Scientist: The target is the head-tail connector protein from Pediococcus pentosaceus.

Target sequence: MTNYKLDDAKKEELVEMLRDSLRLPGDIDAKLLNMYVLSSVQYVLNSINDEQTFDAVVASDLFNFVVVDYATLLYSNRGGVNVPITDNIKSALLQLNSYGY

Starting nanobody, numbered sequentially along the chain: QVQLQESGGGLVQAGGSLRLSCAASGSGFDILAMGWYRQAPGKEREFVAGIDYDGSANYADSVKGRFTISRDNAKNTVYLQMNSLKPEDTAVYYCAVNVVETDDDGYILLGQFDYWGQGTQVTVSS

Structure prediction before any mutation:
């Protein structure tokens, strides 16, 4: 399990959701927000046991929620490398792992 | 892959100063966050300081006002200036980074996305 192609339209959707979650003006550096989104996507997909479920996971609303929620957490703790996840994120990851049954 | 090279640890008397450095090398990555953690014998590893890509820094309460983190994006290097050192600062200090790796086709490379240095010992004698 070494890679995943995140569709550009999906990435843009997640970035806009993150921008809205953070209530940032539209002039915030898009590269920084892209990095937070991609870091969060990496974390979430690394937490999924079966990579054959990735497409179903990525298509779900729950994925969008957990990616944006974790990216928001990372942004709020800027500079942290090992930021602990919340109970809500942990529950969402468990649910995402049930996909593909 | 990312490799981290730490330097600057050592033995210092209480009230003294040290400067730690950590350089990240490799290819195919962007570094979102860089930081320092420490672990004293018999204790859990704890956050010390971190700095993100735009230079925003956070510190553990125990080091605020004494430690300063900075980052040179051109060299992919993070520094920790440690002033007014106390014996309780004695620990192995680990450099850590959070990276995003993508290939030329836009694939996000999964697997290891946080990288840790080998650790450098800081010993503060009373």
């Amino acid at each position: 399990m070494t890679n995943y192609k995140l569709d550009d339209a999906k990435k843009e959707e997640l970035v806009e959701m993150l921008r809205d979650s953070l209530r940032l003006p539209g002039d915030i550096d898009a590269k920084l927000l892209n990095m937070y989104v991609l870091s969060s996507v990496q974390y979430v997909l690394n937490s999924i046991n079966d990579e054959q479920t990735f497409d179903a996971v990525v298509a779900s609303d729950l994925f969008n929620f957990v990616v944006v929620d974790y990216a928001t957490l990372l942004y709020s703790n800027r500079g942290g490398v090992n930021v602990p996840i919340t109970d809500n994120i942990k529950s969402a990851l468990l649910q995402l792992n049930s996909y593909g049954y | 892959q990312v490799q981290l090279q730490e330097s600057g640890g050592g033995l210092v008397q209480a009230g003294g100063s040290l400067r730690l450095s950590c350089a990240a090398s490799g290819s195919g990555f962007d570094i979102l966050a860089m930081g320092w953690y420490r672990q004293a014998p018999g204790k859990e590893r704890e956050f010390v300081a971190g700095i993100d890509y735009d230079g925003s820094a956070n510190y553990a309460d125990s080091v605020k006002g004494r430690f300063t983190i900075s980052r040179d994006n051109a060299k992919n290097t993070v520094y920790l200036q440690m002033n007014s050192l106390k014996p309780e600062d004695t620990a192995v200090y680990y450099c850590a980074v959070n990276v995003v790796e993508t290939d030329d086709d836009g694939y996000i490379l999964l697997g290891q996305f946080d990288y840790w240095g080998q650790g450098t010992q800081v010993t503060v004698s009373s």

Every structure and binding outcome here is a prediction, and nothing has been measured.

What does Leu32Pro/Asp52Phe/Ser56Asp/Leu109Ser do to the starting nanobody?

Colleague: It is predicted to be damaging. In CDR1, Pro32 keeps leucine's contact with target Met35 but loses Tyr36. In CDR2, Phe52 touches that tyrosine but cannot hydrogen-bond to it as aspartate does. Asp56 gains a salt bridge to target Arg78, and Ser109 in CDR3 preserves a backbone bond to target Gln42. No single change can take the blame.

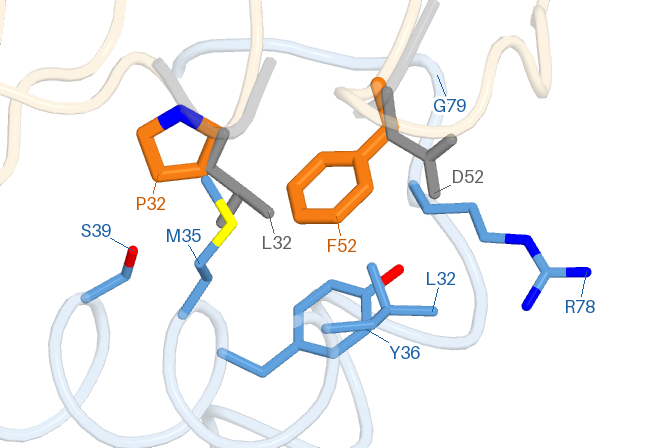
Asp52Phe and Leu32Pro near target Met35, Tyr36 and Arg78, with old side chains gray, new ones orange and target residues blue. The close-ups each come from a single predicted structure, whose polar contacts are dashed; only those that persist from model to model count as bonds in the text.

Scientist: What about Asp52Glu/Phe113Tyr?

Colleague: That comes out behind in the prediction. The longer Glu52 bonds to the backbone of target Gly79 instead of to Tyr36, so keeping the charge does not preserve the geometry. In CDR3, Tyr113 lies against target Gln42, whereas phenylalanine meets Tyr43 and Asn46. Either shift could matter.

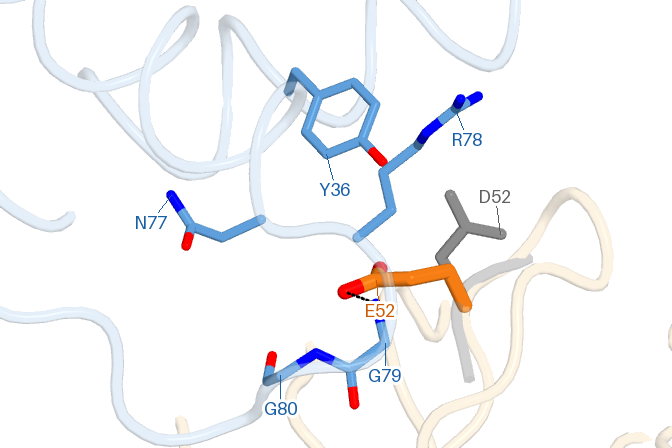
Asp52Glu with target Tyr36, Arg78 and Gly79.

Scientist: And Asp105Ser/Leu109Phe, both in CDR3?

Colleague: The pair is computed to be favorable and becomes the working design. Ser105 retains the backbone bond to target Lys5. Phe109 keeps its backbone bond to target Gln42, adds one to Asn46 and rests against Gln42. Binder Gly106 also pairs with the backbone of target Leu6, and binder Asp30 forms a salt bridge with target Lys31. A better-seated loop may explain the gain.

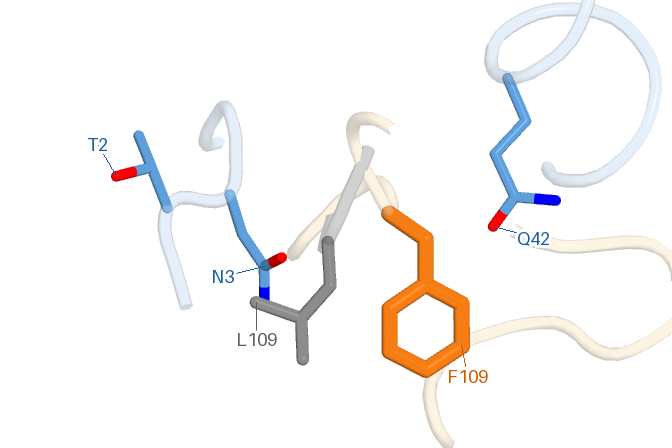
Leu109Phe beside target Thr2, Asn3 and Gln42.

Scientist: How does Asp114Met fare on that background?

Colleague: It is computed to be unfavorable. At the end of CDR3, methionine extends aspartate's contact with target Val81 to Asn82. But the binder's framework Tyr37 loses its bond to the Val81 backbone, and binder Ala96 loses contact with that valine. The added reach may disturb how this target loop sits.

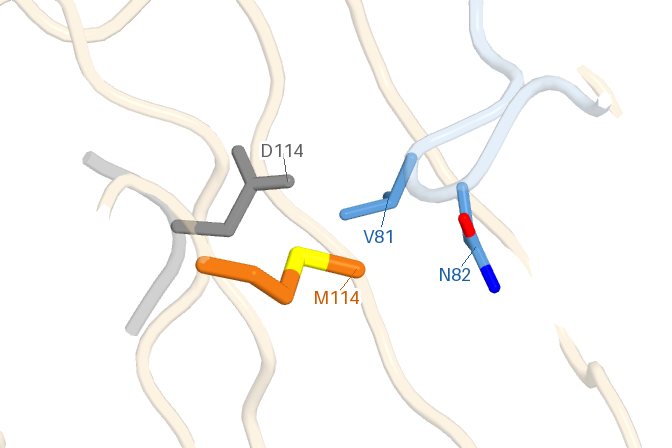
Asp114Met next to target Val81 and Asn82.

Scientist: What happens with Ile31Gly in CDR1?

Colleague: The prediction puts it behind. Both residues only graze target Met35, and binder Val99 loses a backbone bond to target Gln42. The contacts explain little, though glycine might make CDR1 too flexible.

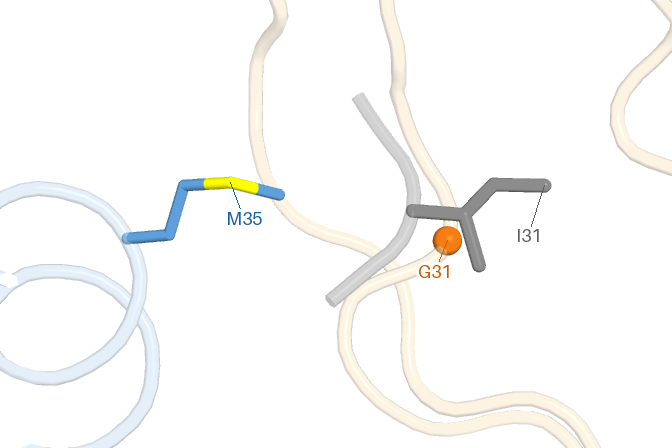
Ile31Gly near target Met35.

Scientist: And Leu110Phe in CDR3?

Colleague: This change is predicted to be damaging. Leucine nestles among target Thr2, Asn3, Tyr4 and Phe54. Phenylalanine also reaches Met1 and Leu45 and bonds to the Thr2 backbone, but its neighbors give ground: binder Ile108 leaves target Leu38, and binder Phe109 loses its bond to target Gln42. The ring may be too bulky for the loop to sit as before.

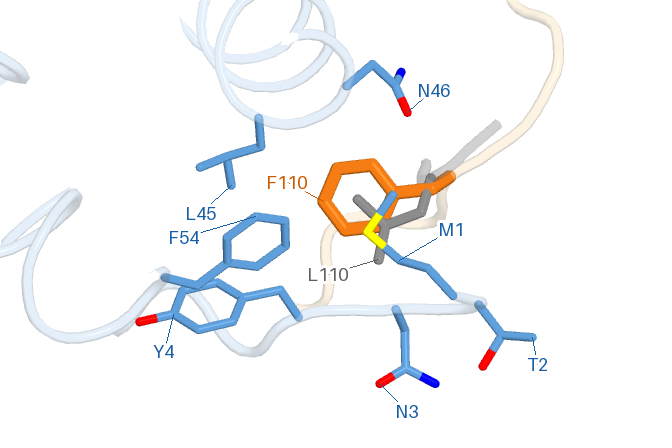
Leu110Phe among target Met1, Thr2, Asn3, Tyr4, Leu45 and Phe54.

Scientist: What does Asp52Arg/Glu101Asp do?

Colleague: It comes out far behind in the prediction, and the pose shifts. Asp52 has a hydrogen bond to target Tyr36 and a salt bridge to Arg78; arginine loses both and lies against target Leu74. Repulsion from Arg78 is a plausible cause, although the shorter Asp101 in CDR3 also drops glutamate's bond to target Asn3.

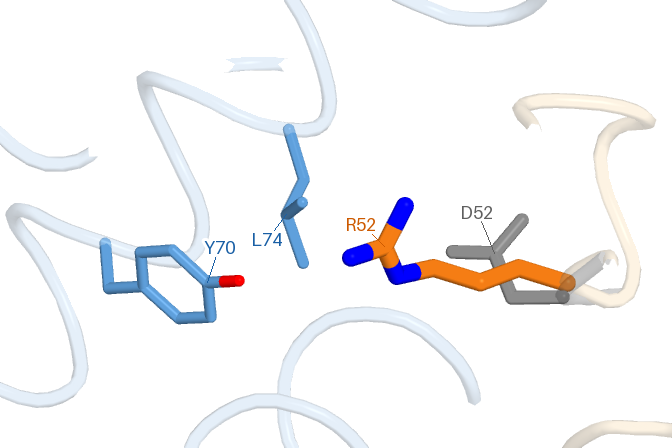
Asp52Arg near target Tyr70 and Leu74, with the old binder laid onto the new pose.

Scientist: How about Asn98Arg in CDR3?

Colleague: It is predicted to be advantageous and joins the working design. Asparagine bonds only to target Ser39. Arginine keeps that bond, adds others to target Tyr70 and the Val81 backbone, and leans on Val81. Its length lets it span the target's helices and the nearby loop, and either the polar tip or the nonpolar stem could supply the benefit.

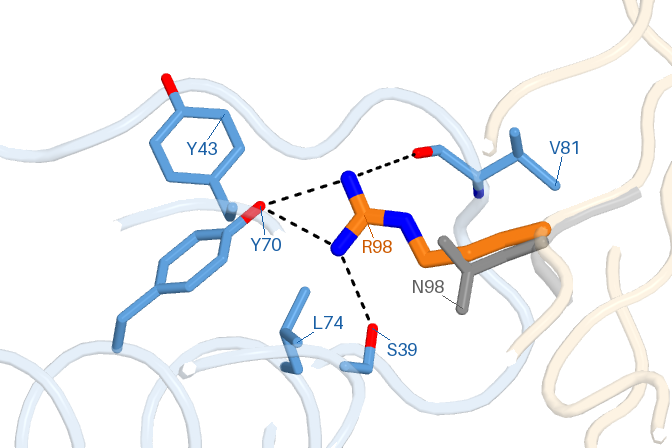
Asn98Arg with target Ser39, Tyr70 and Val81.

Scientist: What about Ala33Ser/Ser56Gly/Ile108Val/Asp114Met?

Colleague: This set comes out ahead in the prediction, and all four changes are carried forward. Ser33 in CDR1 keeps alanine's contact with target Gly79 and adds a bond to the Gly80 backbone, a natural partner for a small hydroxyl. Gly56 gives up serine's bond to target Arg78. Val108 in CDR3 loses target Leu38 but retains Leu6, Val41, Gln42 and backbone pairing with Tyr4. Met114 again reaches target Val81 and Asn82. Since it is unfavorable alone on an earlier background, it may depend on context or be offset by the others.

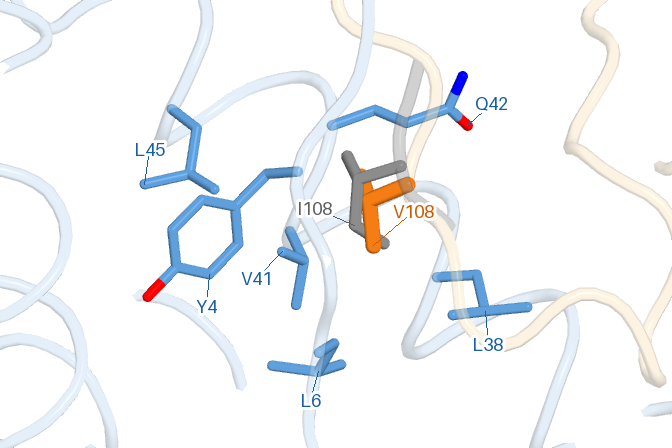
Ile108Val among target Tyr4, Leu6, Leu38, Val41 and Gln42.

Scientist: And Asp103Thr/Tyr107Glu in CDR3?

Colleague: The pair is predicted to be tolerated, with no clear gain, so the working design stays. Thr103 loses aspartate's backbone bond to target Lys11. Glu107 lies along target Asn3 and Lys5 as tyrosine does, and adds a bond to Asn3. An aromatic ring seems unnecessary there.

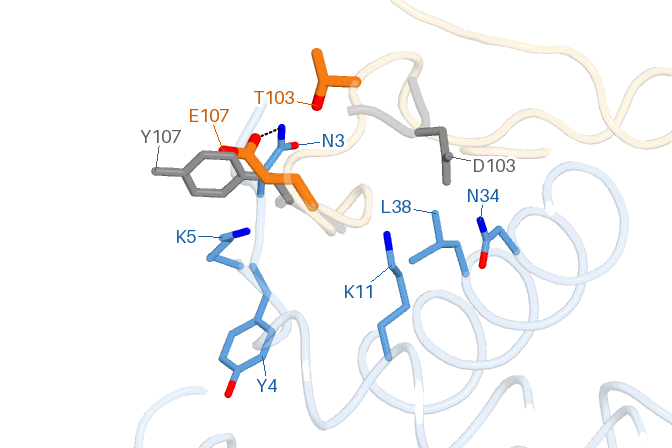
Tyr107Glu and Asp103Thr near target Asn3, Lys5 and Lys11.

Scientist: What comes of Leu32Tyr/Tyr107Phe?

Colleague: That is computed to be strongly unfavorable. Tyr32 keeps leucine's contacts with target Met35 and Tyr36 and adds a bond to Ser39, while Phe107 adds target Tyr4 to its neighbors. Binder Asp103 loses its bond to target Lys11, but the contacts hardly account for such a drop. Because position 107 accepts glutamate, bulk at 32 is the likelier cause, though it is not isolated.

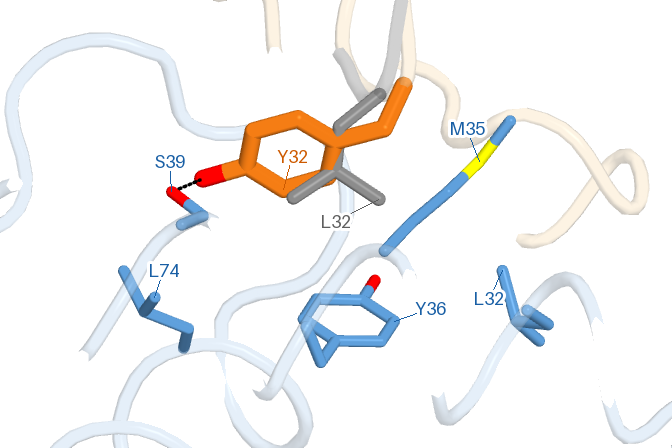
Leu32Tyr beside target Met35, Tyr36 and Ser39.

Scientist: And Ser33Glu/Asp103Thr?

Colleague: It falls behind in the prediction. Glu33 trades serine's bond to the target Gly80 backbone for bonds to Tyr36 and the Gly79 backbone, and binder Arg98 loses its packing against target Tyr70 and Val81. Thr103 again lets go of target Lys11. That change also appears in a tolerated pair, so I suspect the larger, charged Glu33 crowds the target loop.

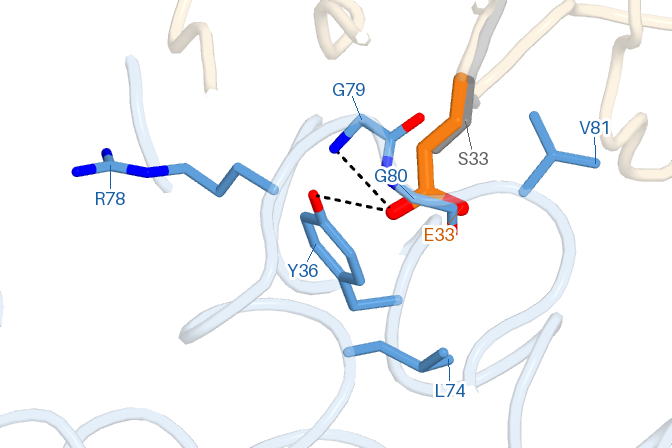
Ser33Glu with target Tyr36, Gly79 and Gly80.

Scientist: What does Arg98Leu do?

Colleague: It comes out about level in the prediction, and Arg98 stays. Leucine gives up the hydrogen bonds to target Ser39, Tyr70 and Val81, keeping only nonpolar contact with Val81. Meanwhile, binder Val99 and Glu101 regain bonds to target Gln42 and Asn3. Arginine's polar network therefore looks dispensable here, and covering Val81 may be the useful feature the two share.

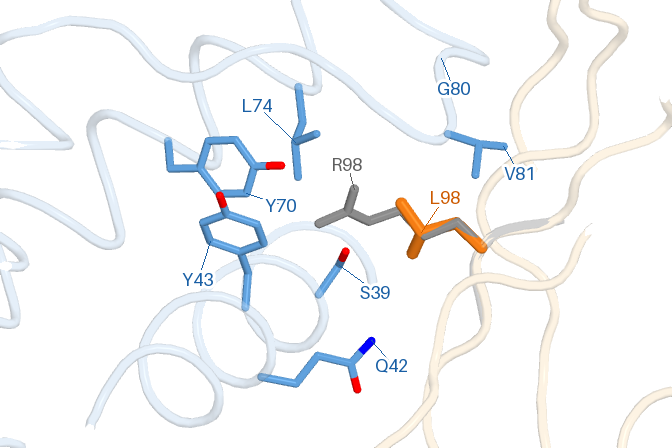
Arg98Leu near target Ser39, Tyr70, Leu74 and Val81.

Scientist: And Phe109Thr?

Colleague: The computed outcome is essentially unchanged, so Phe109 remains. Threonine loses the backbone bond to target Gln42 and only skims the surface, while binder Phe113 picks up target Asn46. The ring at 109 appears optional in this background.

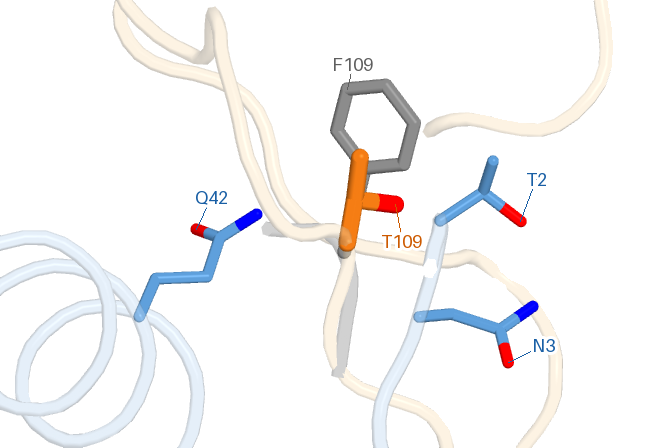
Phe109Thr near target Thr2, Asn3 and Gln42.

Scientist: How does Asp52Asn/Tyr53Leu in CDR2 fare?

Colleague: It is predicted to be severely damaging. The binder cannot be placed reliably, so its new contacts are unknown. Asparagine removes the charge that pairs with target Arg78, and leucine removes the ring lying against target Lys31 and Met35. Either loss, or both, could undermine this side of the interface.

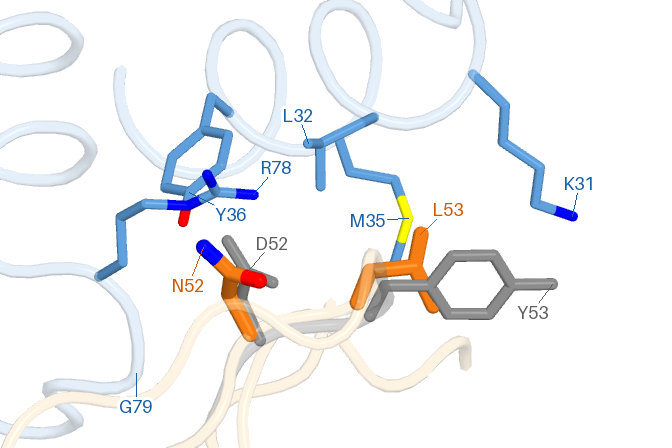
Asp52Asn and Tyr53Leu near target Lys31, Met35, Tyr36 and Arg78, with the variant laid onto the earlier design's pose.

Scientist: What about Asp30Asn/Gly106Asn?

Colleague: These changes are predicted to be tolerated, without displacing the working design. Asn30 in CDR1 loses the salt bridge to target Lys31. Asn106 in CDR3 keeps glycine's backbone pairing with target Leu6 and adds bonds to the Leu6 backbone and Asp8. The effects may cancel, or both may be small.

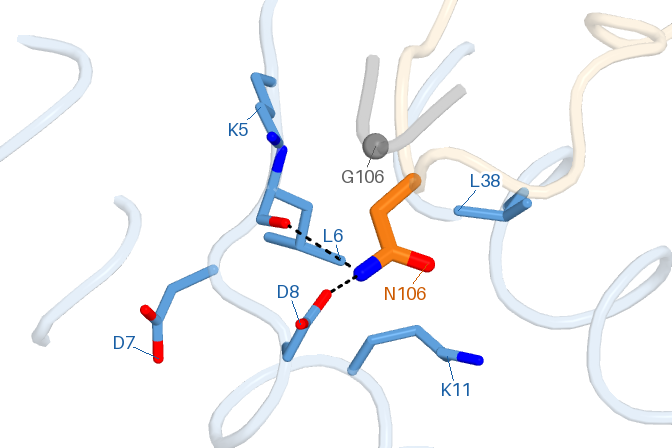
Gly106Asn beside target Leu6 and Asp8.

Scientist: And Val100Met/Ser105Arg/Gly111Pro/Met114Phe, all in CDR3?

Colleague: The prediction leaves it far behind, with no trustworthy placement of the binder. In the working design, Val100 fits against target Met35, Leu38 and Ser39, and Met114 against Val81 and Asn82, so larger replacements might not fit. Ser105 sits near target Lys5, where arginine could be repelled. Gly111 just brushes target Asn46, but proline would restrict the backbone. These possibilities cannot be separated.

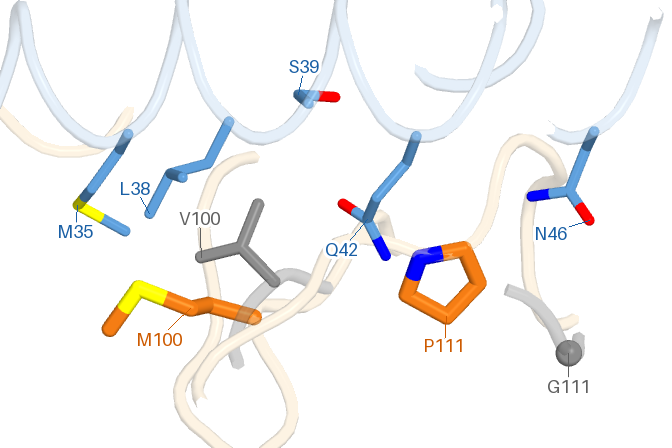
Val100Met and Gly111Pro near target Met35, Leu38, Ser39 and Asn46, with the variant laid onto the earlier design's pose.

Scientist: What happens with Arg98Val/Gly111Tyr?

Colleague: The pair is computed to be highly unfavorable. Val98 keeps only the contact with target Val81, and Tyr111 makes glancing contact with target Met1 and Asn46. Binder Ser33 loses its bond to target Gly80, and binder Met114 leaves target Asn82. Leucine at 98 sheds the same arginine bonds at no predicted cost, which points to valine's shorter, branched shape or the loss of Gly111.

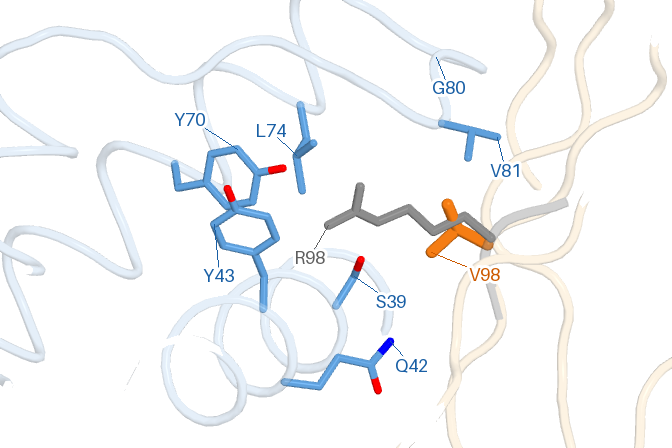
Arg98Val near target Ser39, Tyr70, Leu74 and Val81.

Scientist: Which design is best overall?

Colleague: The one carrying Ala33Ser/Ser56Gly/Asn98Arg/Asp105Ser/Ile108Val/Leu109Phe/Asp114Met. It comes out far ahead of the start in the prediction, with a confidently modelled interface.

Its sequence is: QVQLQESGGGLVQAGGSLRLSCAASGSGFDILSMGWYRQAPGKEREFVAGIDYDGGANYADSVKGRFTISRDNAKNTVYLQMNSLKPEDTAVYYCAVRVVETDDSGYVFLGQFMYWGQGTQVTVSS

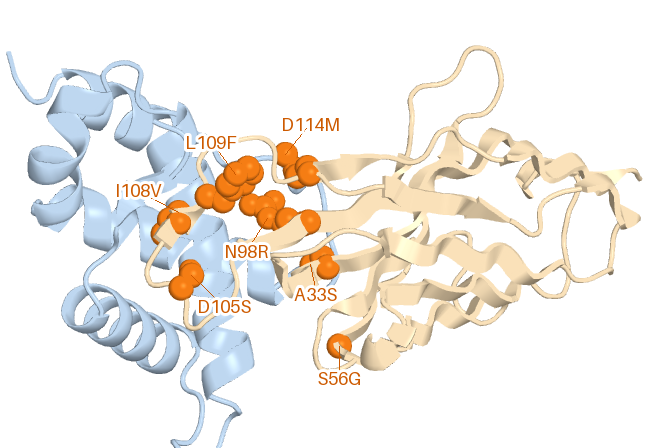
The whole final complex, with the target pale blue, the binder pale orange and side chains that differ from the start as orange spheres.

Scientist: So what does this target want from a binder?

Colleague: The predictions favor a CDR3 that pairs its backbone with target Thr2, Tyr4 and Leu6 through binder positions 110, 108 and 106. Moderate-sized nonpolar side chains fit alongside: valine at 100 and 108, and leucine at 110, with Phe113 against target Gln42 and Tyr43.

At the target loop from Arg78 to Asn82, they favor arginine or leucine at binder position 98 covering Val81, a small residue such as serine at 33, and framework Tyr37 bonding to the backbone. Aspartate at 52 links target Tyr36 and Arg78; every design replacing it falls behind, though always with other changes present. Binder Leu32 and Tyr53 cover target Met35. Binder positions 30, 103, 107 and 109 appear more permissive.

The predictions argue against glycine at 31 and phenylalanine at 110. Less certainly, they discourage positive charge at 52, proline or tyrosine at 32, glutamate at 33 and replacing Gly111. Extra contacts alone are a poor guide, and the favored side chains seem to be those that fit without displacing their neighbors.